Mutating a nanobody against a KTSC domain-containing protein

The target was a small KTSC domain-containing protein, possibly a single domain of a longer chain.

Target sequence: MSIPEMVPVASSNVAEIGHDANTEVLFIRFNDGSLYTYKGVPVFEYEGLLSADSVGSYLHRNIKGNYPYERIG

Its site combined a strand surface (Phe30, Ser34, Tyr36, Tyr38, Tyr69 and Arg71), two helical residues (Leu59 and His60) and three loop residues (Asp32, Lys64 and Gly65). The binder was a nanobody of 124 residues, numbered here sequentially rather than by an antibody scheme.

Starting design: QVQLQESGGGLVQAGGSLRLSCAASGRTDSINSMGWFRQAPGKEREFVATVDLYTGKTVYADFVKGRFTLSRDNAKNMVYLQMNSLKPEDTAVYYCGASKHFHPTTDLEDYNYWGQGTQVTVSS

Predicted complex (target, then binder):
Amino acid sequence: MSIPEMVPVASSNVAEIGHDANTEVLFIRFNDGSLYTYKGVPVFEYEGLLSADSVGSYLHRNIKGNYPYERIG
Amino acid sequence: QVQLQESGGGLVQAGGSLRLSCAASGRTDSINSMGWFRQAPGKEREFVATVDLYTGKTVYADFVKGRFTLSRDNAKNMVYLQMNSLKPEDTAVYYCGASKHFHPTTDLEDYNYWGQGTQVTVSS
Repeated sequence: MSIPEMVPVASSNVAEIGHDANTEVLFIRFNDGSLYTYKGVPVFEYEGLLSADSVGSYLHRNIKGNYPYERIG
Repeated sequence: QVQLQESGGGLVQAGGSLRLSCAASGRTDSINSMGWFRQAPGKEREFVATVDLYTGKTVYADFVKGRFTLSRDNAKNMVYLQMNSLKPEDTAVYYCGASKHFHPTTDLEDYNYWGQGTQVTVSS
């Protein structure tokens, strides 16, 4: 699995985020160093994360319960 | 930063029920899940149940087999473990734990905060 460009974010939980539009995989690196993938995430969700007032809150509301996920690191 | 206080333990006969409570205080916005572990004399602390504080998703250890139900009251920063059909092998100190992990976890090492424990004793 190729990891896309990861963008640093200001968040108490999240260090950086990335998205592969071709595969629709969202990548989240958390501040504890763990790396997660979320499958089937359309680009508008990634754009929402980039513009969110709180990345953590966006993840809780829109991503965490709606897309299958897997820890890969 | 987060303090956990258990209550509700006690002595009960086999087949009986108990309801454990865990109150969280302090920086509770920093935790994402709360759960219960237990430790019987001479044994390792083992996972019982956990709940995602944002989604309400629960995970139970296999030995629970529907006998225990974990619920939450986010307004009060409380979780509850309703324990039914208790057996002597359920005798243990039950510890409330809280985790900063974004997703629920059953691994002891992923829990950042612990209560002091509450004794549950199930007599035959």

Each candidate carried one mutation in the binder and was compared with the working design, the best up to that point. All structures and effects described here were computed, and real binding may differ.

The first candidate carried K57E in CDR2, where the binder's Lys57 only grazed the target's Tyr69. This mutation was predicted to be advantageous, and it entered the working design. Glu57 rested against Tyr69 and formed a hydrogen bond with it. A carboxylate is a good acceptor for a tyrosine hydroxyl, which probably turned a marginal contact into a useful one.

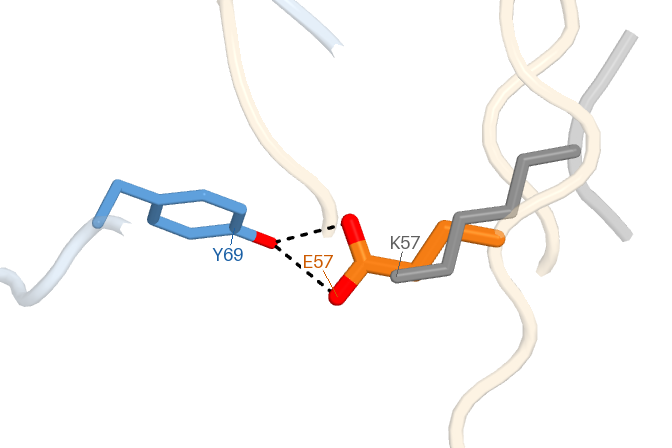
K57E beside the target's Tyr69, with the old side chain in gray, the new one in orange and target residues in blue. In every panel, a dashed line is a polar contact in that particular model; a bond that most other predictions lack is treated as absent in the text.

D52F, also in CDR2, replaced an aspartate that formed a salt bridge with the target's Lys64. The prediction was that this would be severely damaging. The model could no longer place the nanobody with confidence, leaving no new contacts to interpret. Phenylalanine is bulky and uncharged, so the lysine had presumably lost a partner that mattered.

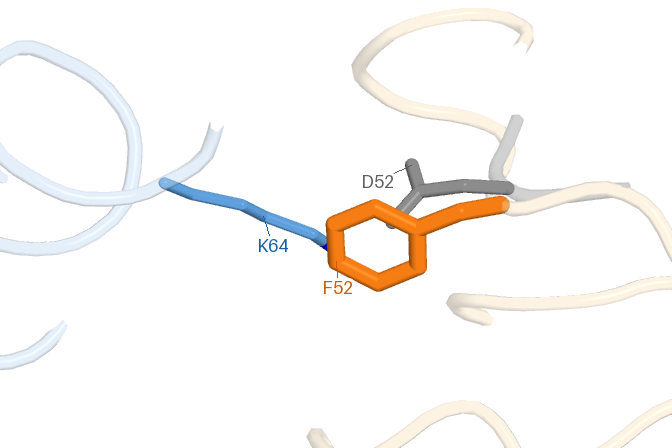
D52F, laid onto the earlier design's pose, with the target's Lys64.

In CDR3, His103 lay against the target's Tyr36, Tyr38, Lys64 and Tyr69, and hydrogen-bonded to Tyr38. Changing it to leucine, H103L, was predicted to be highly damaging. No reliable binding arrangement emerged. Leucine has neither a flat ring nor a polar group, which may have made it a poor stand-in among these tyrosines.

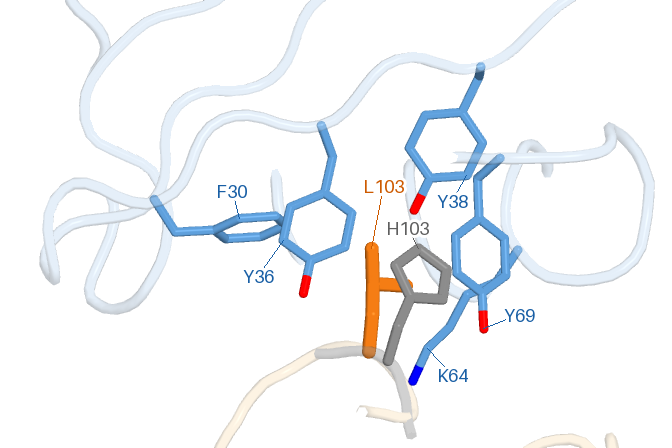
H103L with the target's Phe30, Tyr36, Tyr38, Lys64 and Tyr69.

The next candidate was F102W. The binder's Phe102, in CDR3, nestled among the target's Phe30, Leu59, His60 and Lys64, while its backbone hydrogen-bonded to Lys64. Tryptophan was predicted to be damaging here, and the position of the binder became uncertain. Its double ring may have been too large for the space between those residues.

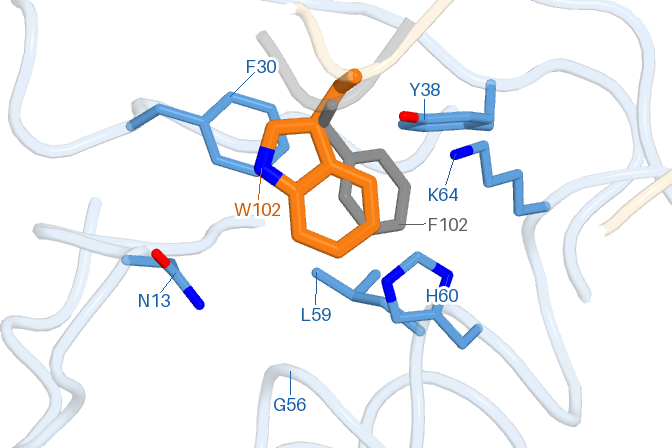
F102W among target residues including Phe30, Leu59, His60 and Lys64.

N32R altered CDR1. The binder's Asn32 had hydrogen-bonded to the target's His60 in the starting design, but in the working design it merely brushed His60 and Lys64. A strongly damaging effect was predicted, with no dependable model of the complex. A long, positive side chain may have crowded this spot or been repelled by Lys64.

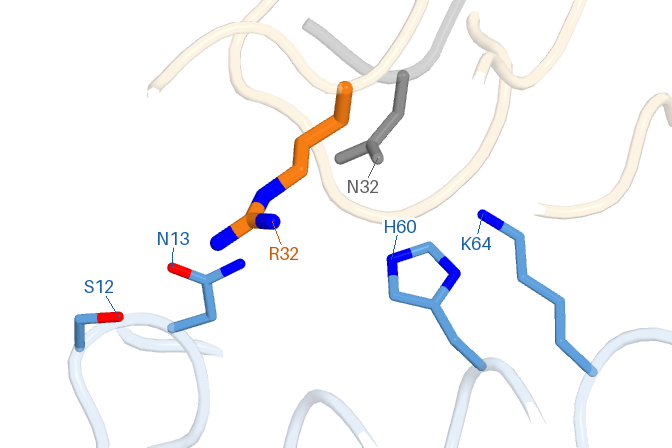
N32R with the target's Ser12, Asn13, His60 and Lys64.

D52N exchanged the binder's Asp52, the salt-bridge partner of the target's Lys64, for its amide. This was predicted to be very damaging, and the binder had no well-defined placement. Asparagine keeps nearly the same shape while dropping the charge. Taken with the phenylalanine result, that suggested the negative charge itself was needed.

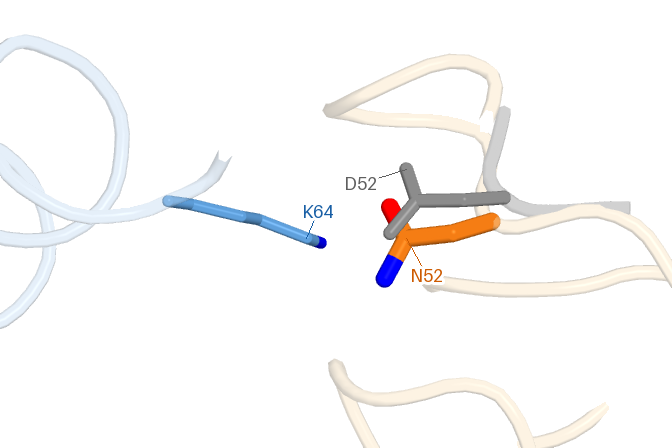
D52N, superimposed on the earlier design's pose, with the target's Lys64.

D110E lengthened an acidic CDR3 residue that formed a salt bridge with the target's Arg71. The change was predicted to be advantageous and joined K57E in the working design. Glu110 made the same salt bridge, so the contacts alone did not explain the gain. The extra methylene may have let the charges meet with better geometry.

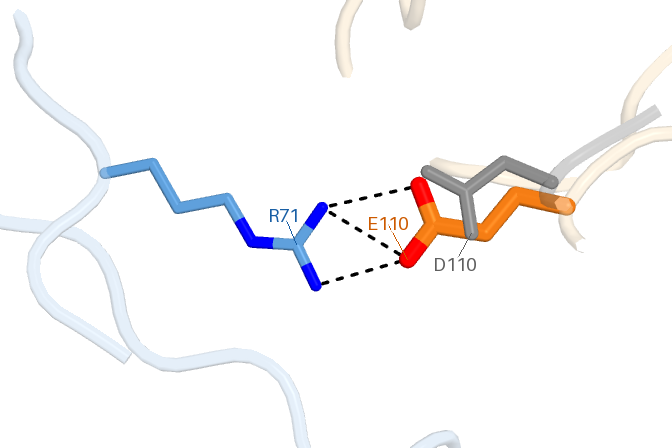
D110E and the target's Arg71.

With F102L, an aliphatic side chain replaced the ring that touched the target's Phe30, Leu59, His60 and Lys64. The model rated it severely damaging and settled on no trustworthy pose. Leucine is hydrophobic but smaller and branched. Since tryptophan had also done poorly, the pocket seemed to require a particular shape as well as nonpolar character.

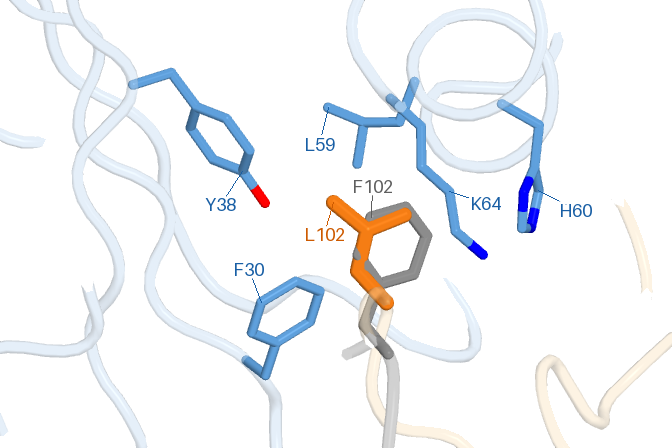
F102L with the target's Phe30, Tyr38, Leu59, His60 and Lys64.

The binder's Thr55, in CDR2, leaned on the target's Lys64, and T55Y put a large aromatic residue there. This candidate was predicted to be strongly damaging. How it would sit on the target was unresolved. Perhaps there was too little room for a ring beside a lysine already flanked by the binder's Asp52 and Phe102.

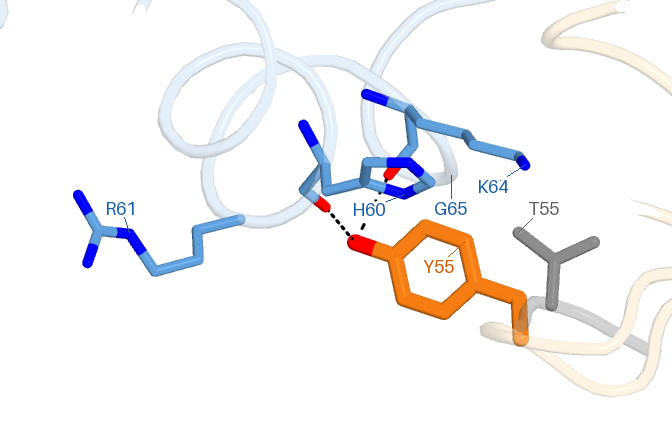
T55Y near the target's His60, Arg61, Lys64 and Gly65.

F102Y added a hydroxyl to the ring lodged among the target's Phe30, Leu59, His60 and Lys64. The addition was predicted to be highly damaging. Yet Tyr102 kept all those contacts, including the backbone hydrogen bond to Lys64, and gained a hydrogen bond to the backbone of His60. The contacts did not account for the loss, although burying a hydroxyl in a snug, largely nonpolar pocket may have cost more than the new bond returned.

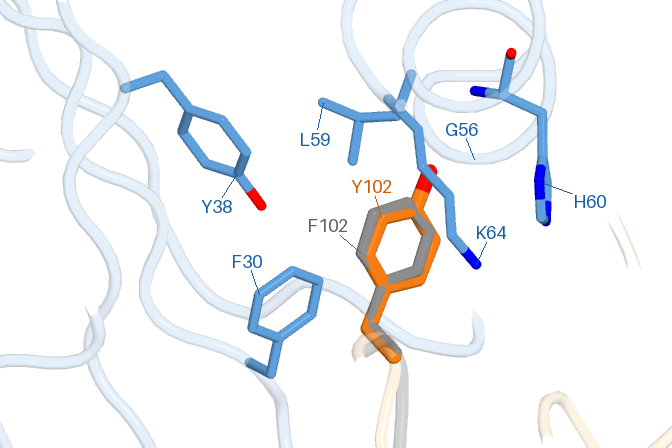
F102Y among target residues including Phe30, Leu59, His60 and Lys64.

By this stage the binder's His103 touched the target's Tyr36, Tyr38 and Tyr69, still with its hydrogen bond to Tyr38. H103D was predicted to be very damaging, and no convincing complex was obtained. Aspartate is short and charged, and it probably could not reproduce the fit of the histidine ring.

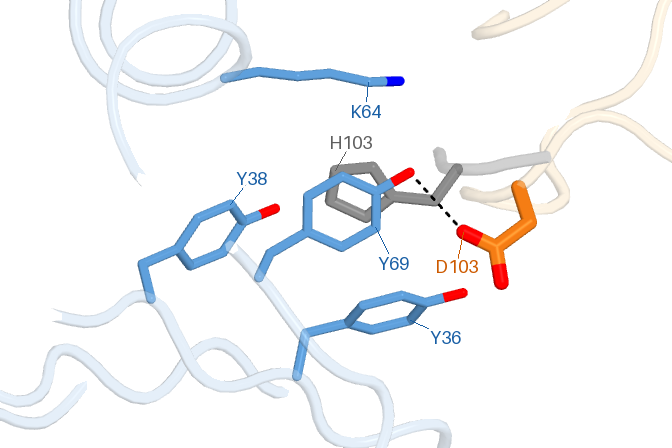
H103D with the target's Tyr36, Tyr38, Lys64 and Tyr69.

H101E changed a CDR3 histidine that hydrogen-bonded to the target's Asp32 and Tyr36 and also rested on Tyr36. The predicted effect was severely damaging. Glu101 kept a hydrogen bond to Tyr36 and gained a salt bridge with Arg71, but its negative charge sat close to Asp32. It also stopped packing against Tyr36, as did the binder's Glu57 against Tyr69. Repulsion and lost packing plausibly outweighed the new ion pair.

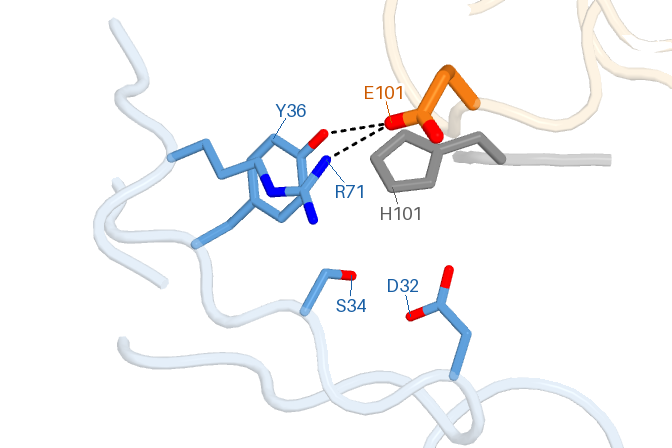
H101E with the target's Asp32, Ser34, Tyr36 and Arg71.

F102H placed a smaller, polar ring where phenylalanine had met the target's Phe30, Leu59, His60 and Lys64. It was predicted to be strongly damaging, and the binder's placement was again unreliable. Aromaticity alone was apparently insufficient, since every substitute had changed the size, shape or polarity of the phenyl ring and every one had fared worse.

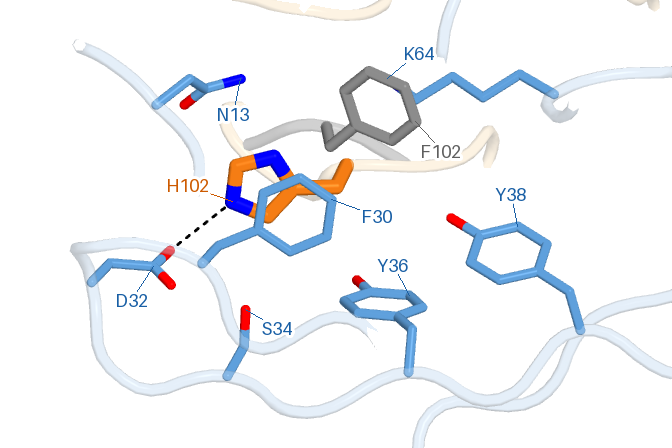
F102H with target residues including Phe30, Tyr36, Tyr38 and Lys64.

In H103Y, tyrosine replaced the histidine that lay against the target's Tyr36, Tyr38 and Tyr69 and hydrogen-bonded to Tyr38. The model predicted a highly damaging change and offered no secure docking position. Tyrosine can both stack and hydrogen-bond, but it is longer, and its hydroxyl may have fallen in an unsuitable place.

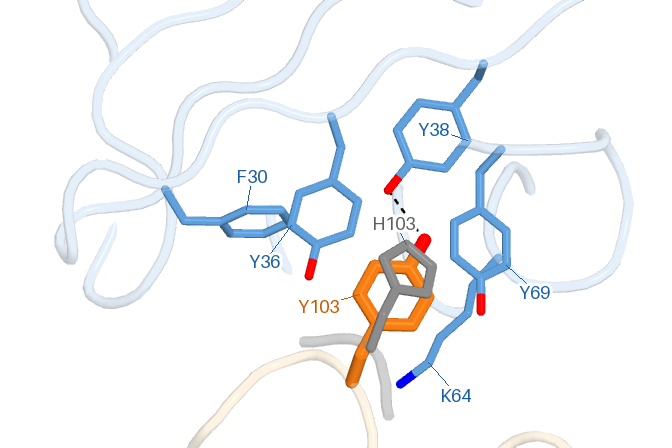
H103Y with the target's Phe30, Tyr36, Tyr38, Lys64 and Tyr69.

H103E put glutamate in place of the same histidine, with its three target tyrosine neighbors and its bond to Tyr38. This was predicted to be very damaging. Glu103 nevertheless preserved those contacts and added a salt bridge to the target's Lys64, against which the binder's Tyr54 now also rested. Nothing in these contacts explained the result. Across all the substitutions here, the likeliest reading was that the site preferred a compact, polar ring.

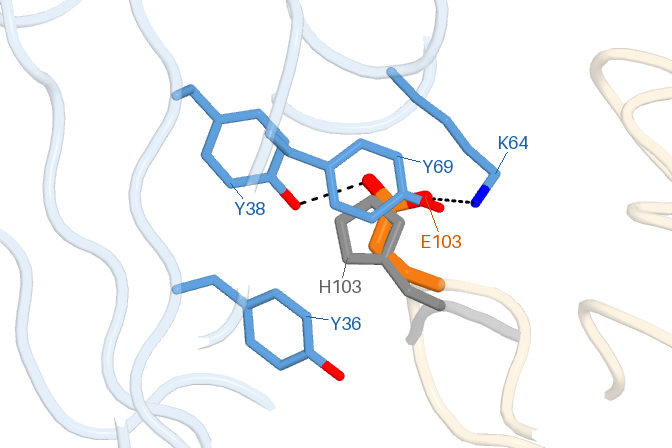
H103E with the target's Tyr36, Tyr38, Lys64 and Tyr69.

H101K introduced a positive charge where histidine had hydrogen-bonded to the target's Asp32 and Tyr36 and lain against the latter. Lysine was predicted to be damaging. It formed a salt bridge with Asp32 but lost both interactions with Tyr36. Matching the charge of one neighbor apparently did not make up for abandoning the other.

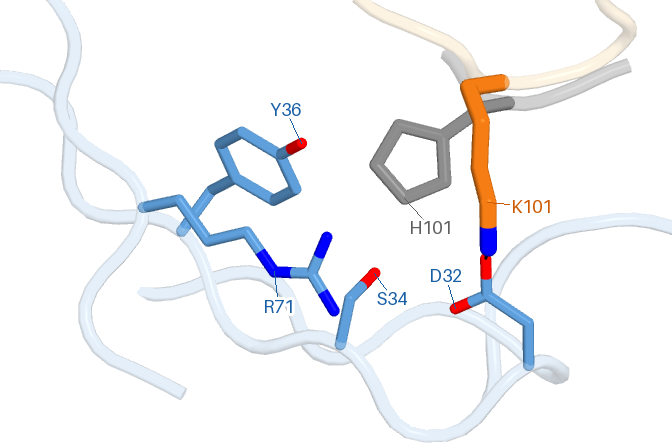
H101K with the target's Asp32, Ser34, Tyr36 and Arg71.

H101Q offered a neutral amide in place of that histidine link between the target's Asp32 and Tyr36. The prediction was again for a damaging effect. Gln101 retained only the hydrogen bond to Asp32. Each replacement had thus given up part of what histidine did, suggesting that its value lay in bonding to both residues while packing against the tyrosine.

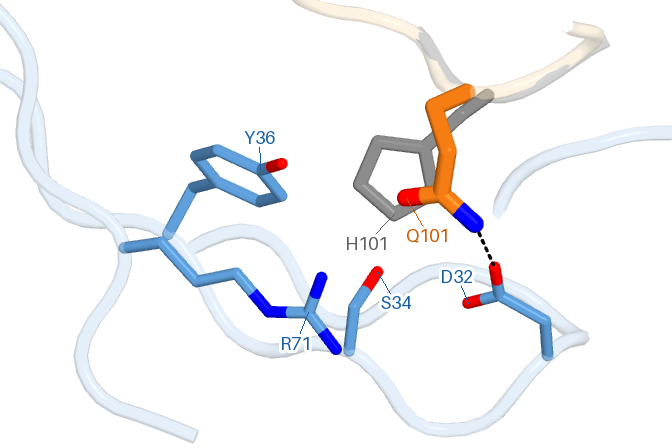
H101Q with the target's Asp32, Ser34, Tyr36 and Arg71.

D107R reversed the charge of a CDR3 aspartate that made only glancing contact with the target's Arg71. The mutation was predicted to be strongly advantageous and was added to the working design. Arg107 packed against Arg71 despite their like charges, and the binder's Glu110 now lay near the target's Asp32, another like-charged pair. Charge therefore offered no simple explanation. Flat guanidinium groups can stack, especially with a carboxylate nearby, and such packing may have supplied the gain.

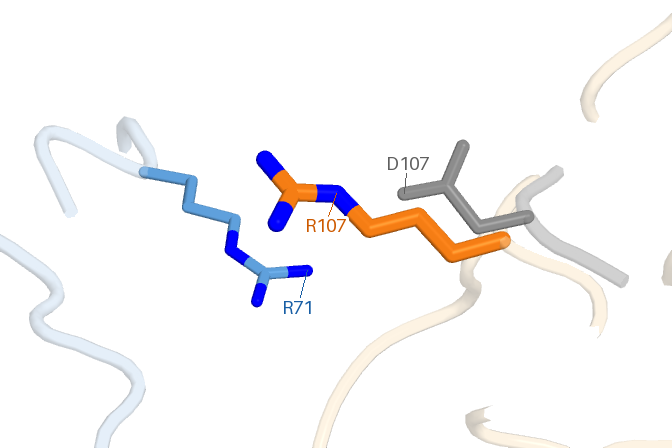
D107R and the target's Arg71.

R107W then replaced the new arginine, which lay against the target's Arg71 with their positive charges close together. Relative to the working design, tryptophan was predicted to be damaging. Trp107 still packed against Arg71 and removed the like-charge pairing, so the contacts left the decline unexplained. The flexibility or polarity of arginine may have suited this position better.

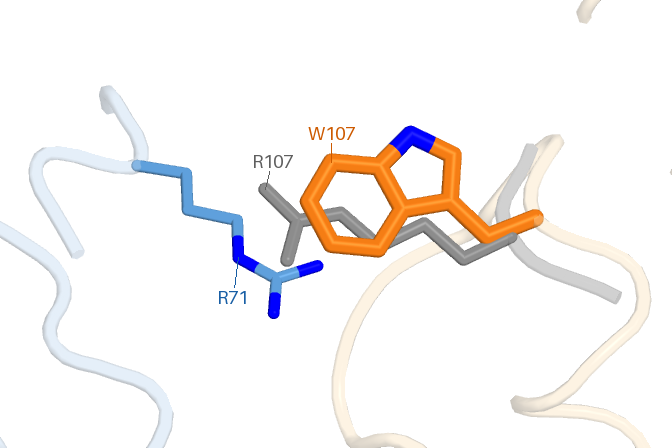
R107W and the target's Arg71.

The best design overall was therefore K57E/D110E/D107R. It had a confidently modelled interface and was predicted to be a large improvement on the starting nanobody.

Final design: QVQLQESGGGLVQAGGSLRLSCAASGRTDSINSMGWFRQAPGKEREFVATVDLYTGETVYADFVKGRFTLSRDNAKNMVYLQMNSLKPEDTAVYYCGASKHFHPTTRLEEYNYWGQGTQVTVSS

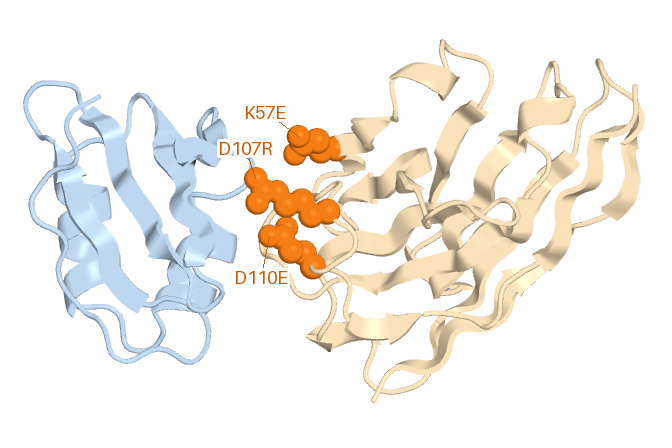
The whole final complex, with the target in pale blue, the binder in pale orange and the side chains that differ from the start as orange spheres.

For this target, the predictions favored an interface built on three consecutive CDR3 residues. His101 linked the target's Asp32 and Tyr36, Phe102 filled the pocket formed by Phe30, Leu59, His60 and Lys64, and His103 met Tyr36, Tyr38 and Tyr69. Around this core they favored a negative charge at binder position 52 for the target's Lys64, and the modestly sized Asn32 and Thr55 beside the target's His60 and Lys64. At the edges they favored glutamate at position 57 for the target's Tyr69, and arginine at 107 with glutamate at 110 for its Arg71.

The predictions argued against removing the charge of the binder's Asp52, putting bulky residues at positions 32 or 55, or placing an acid at 101 beside the target's Asp32. They also disfavored every replacement tried for the three central rings, even those that added a hydrogen bond or salt bridge. The predicted gains came instead from refining peripheral contacts while leaving that core intact.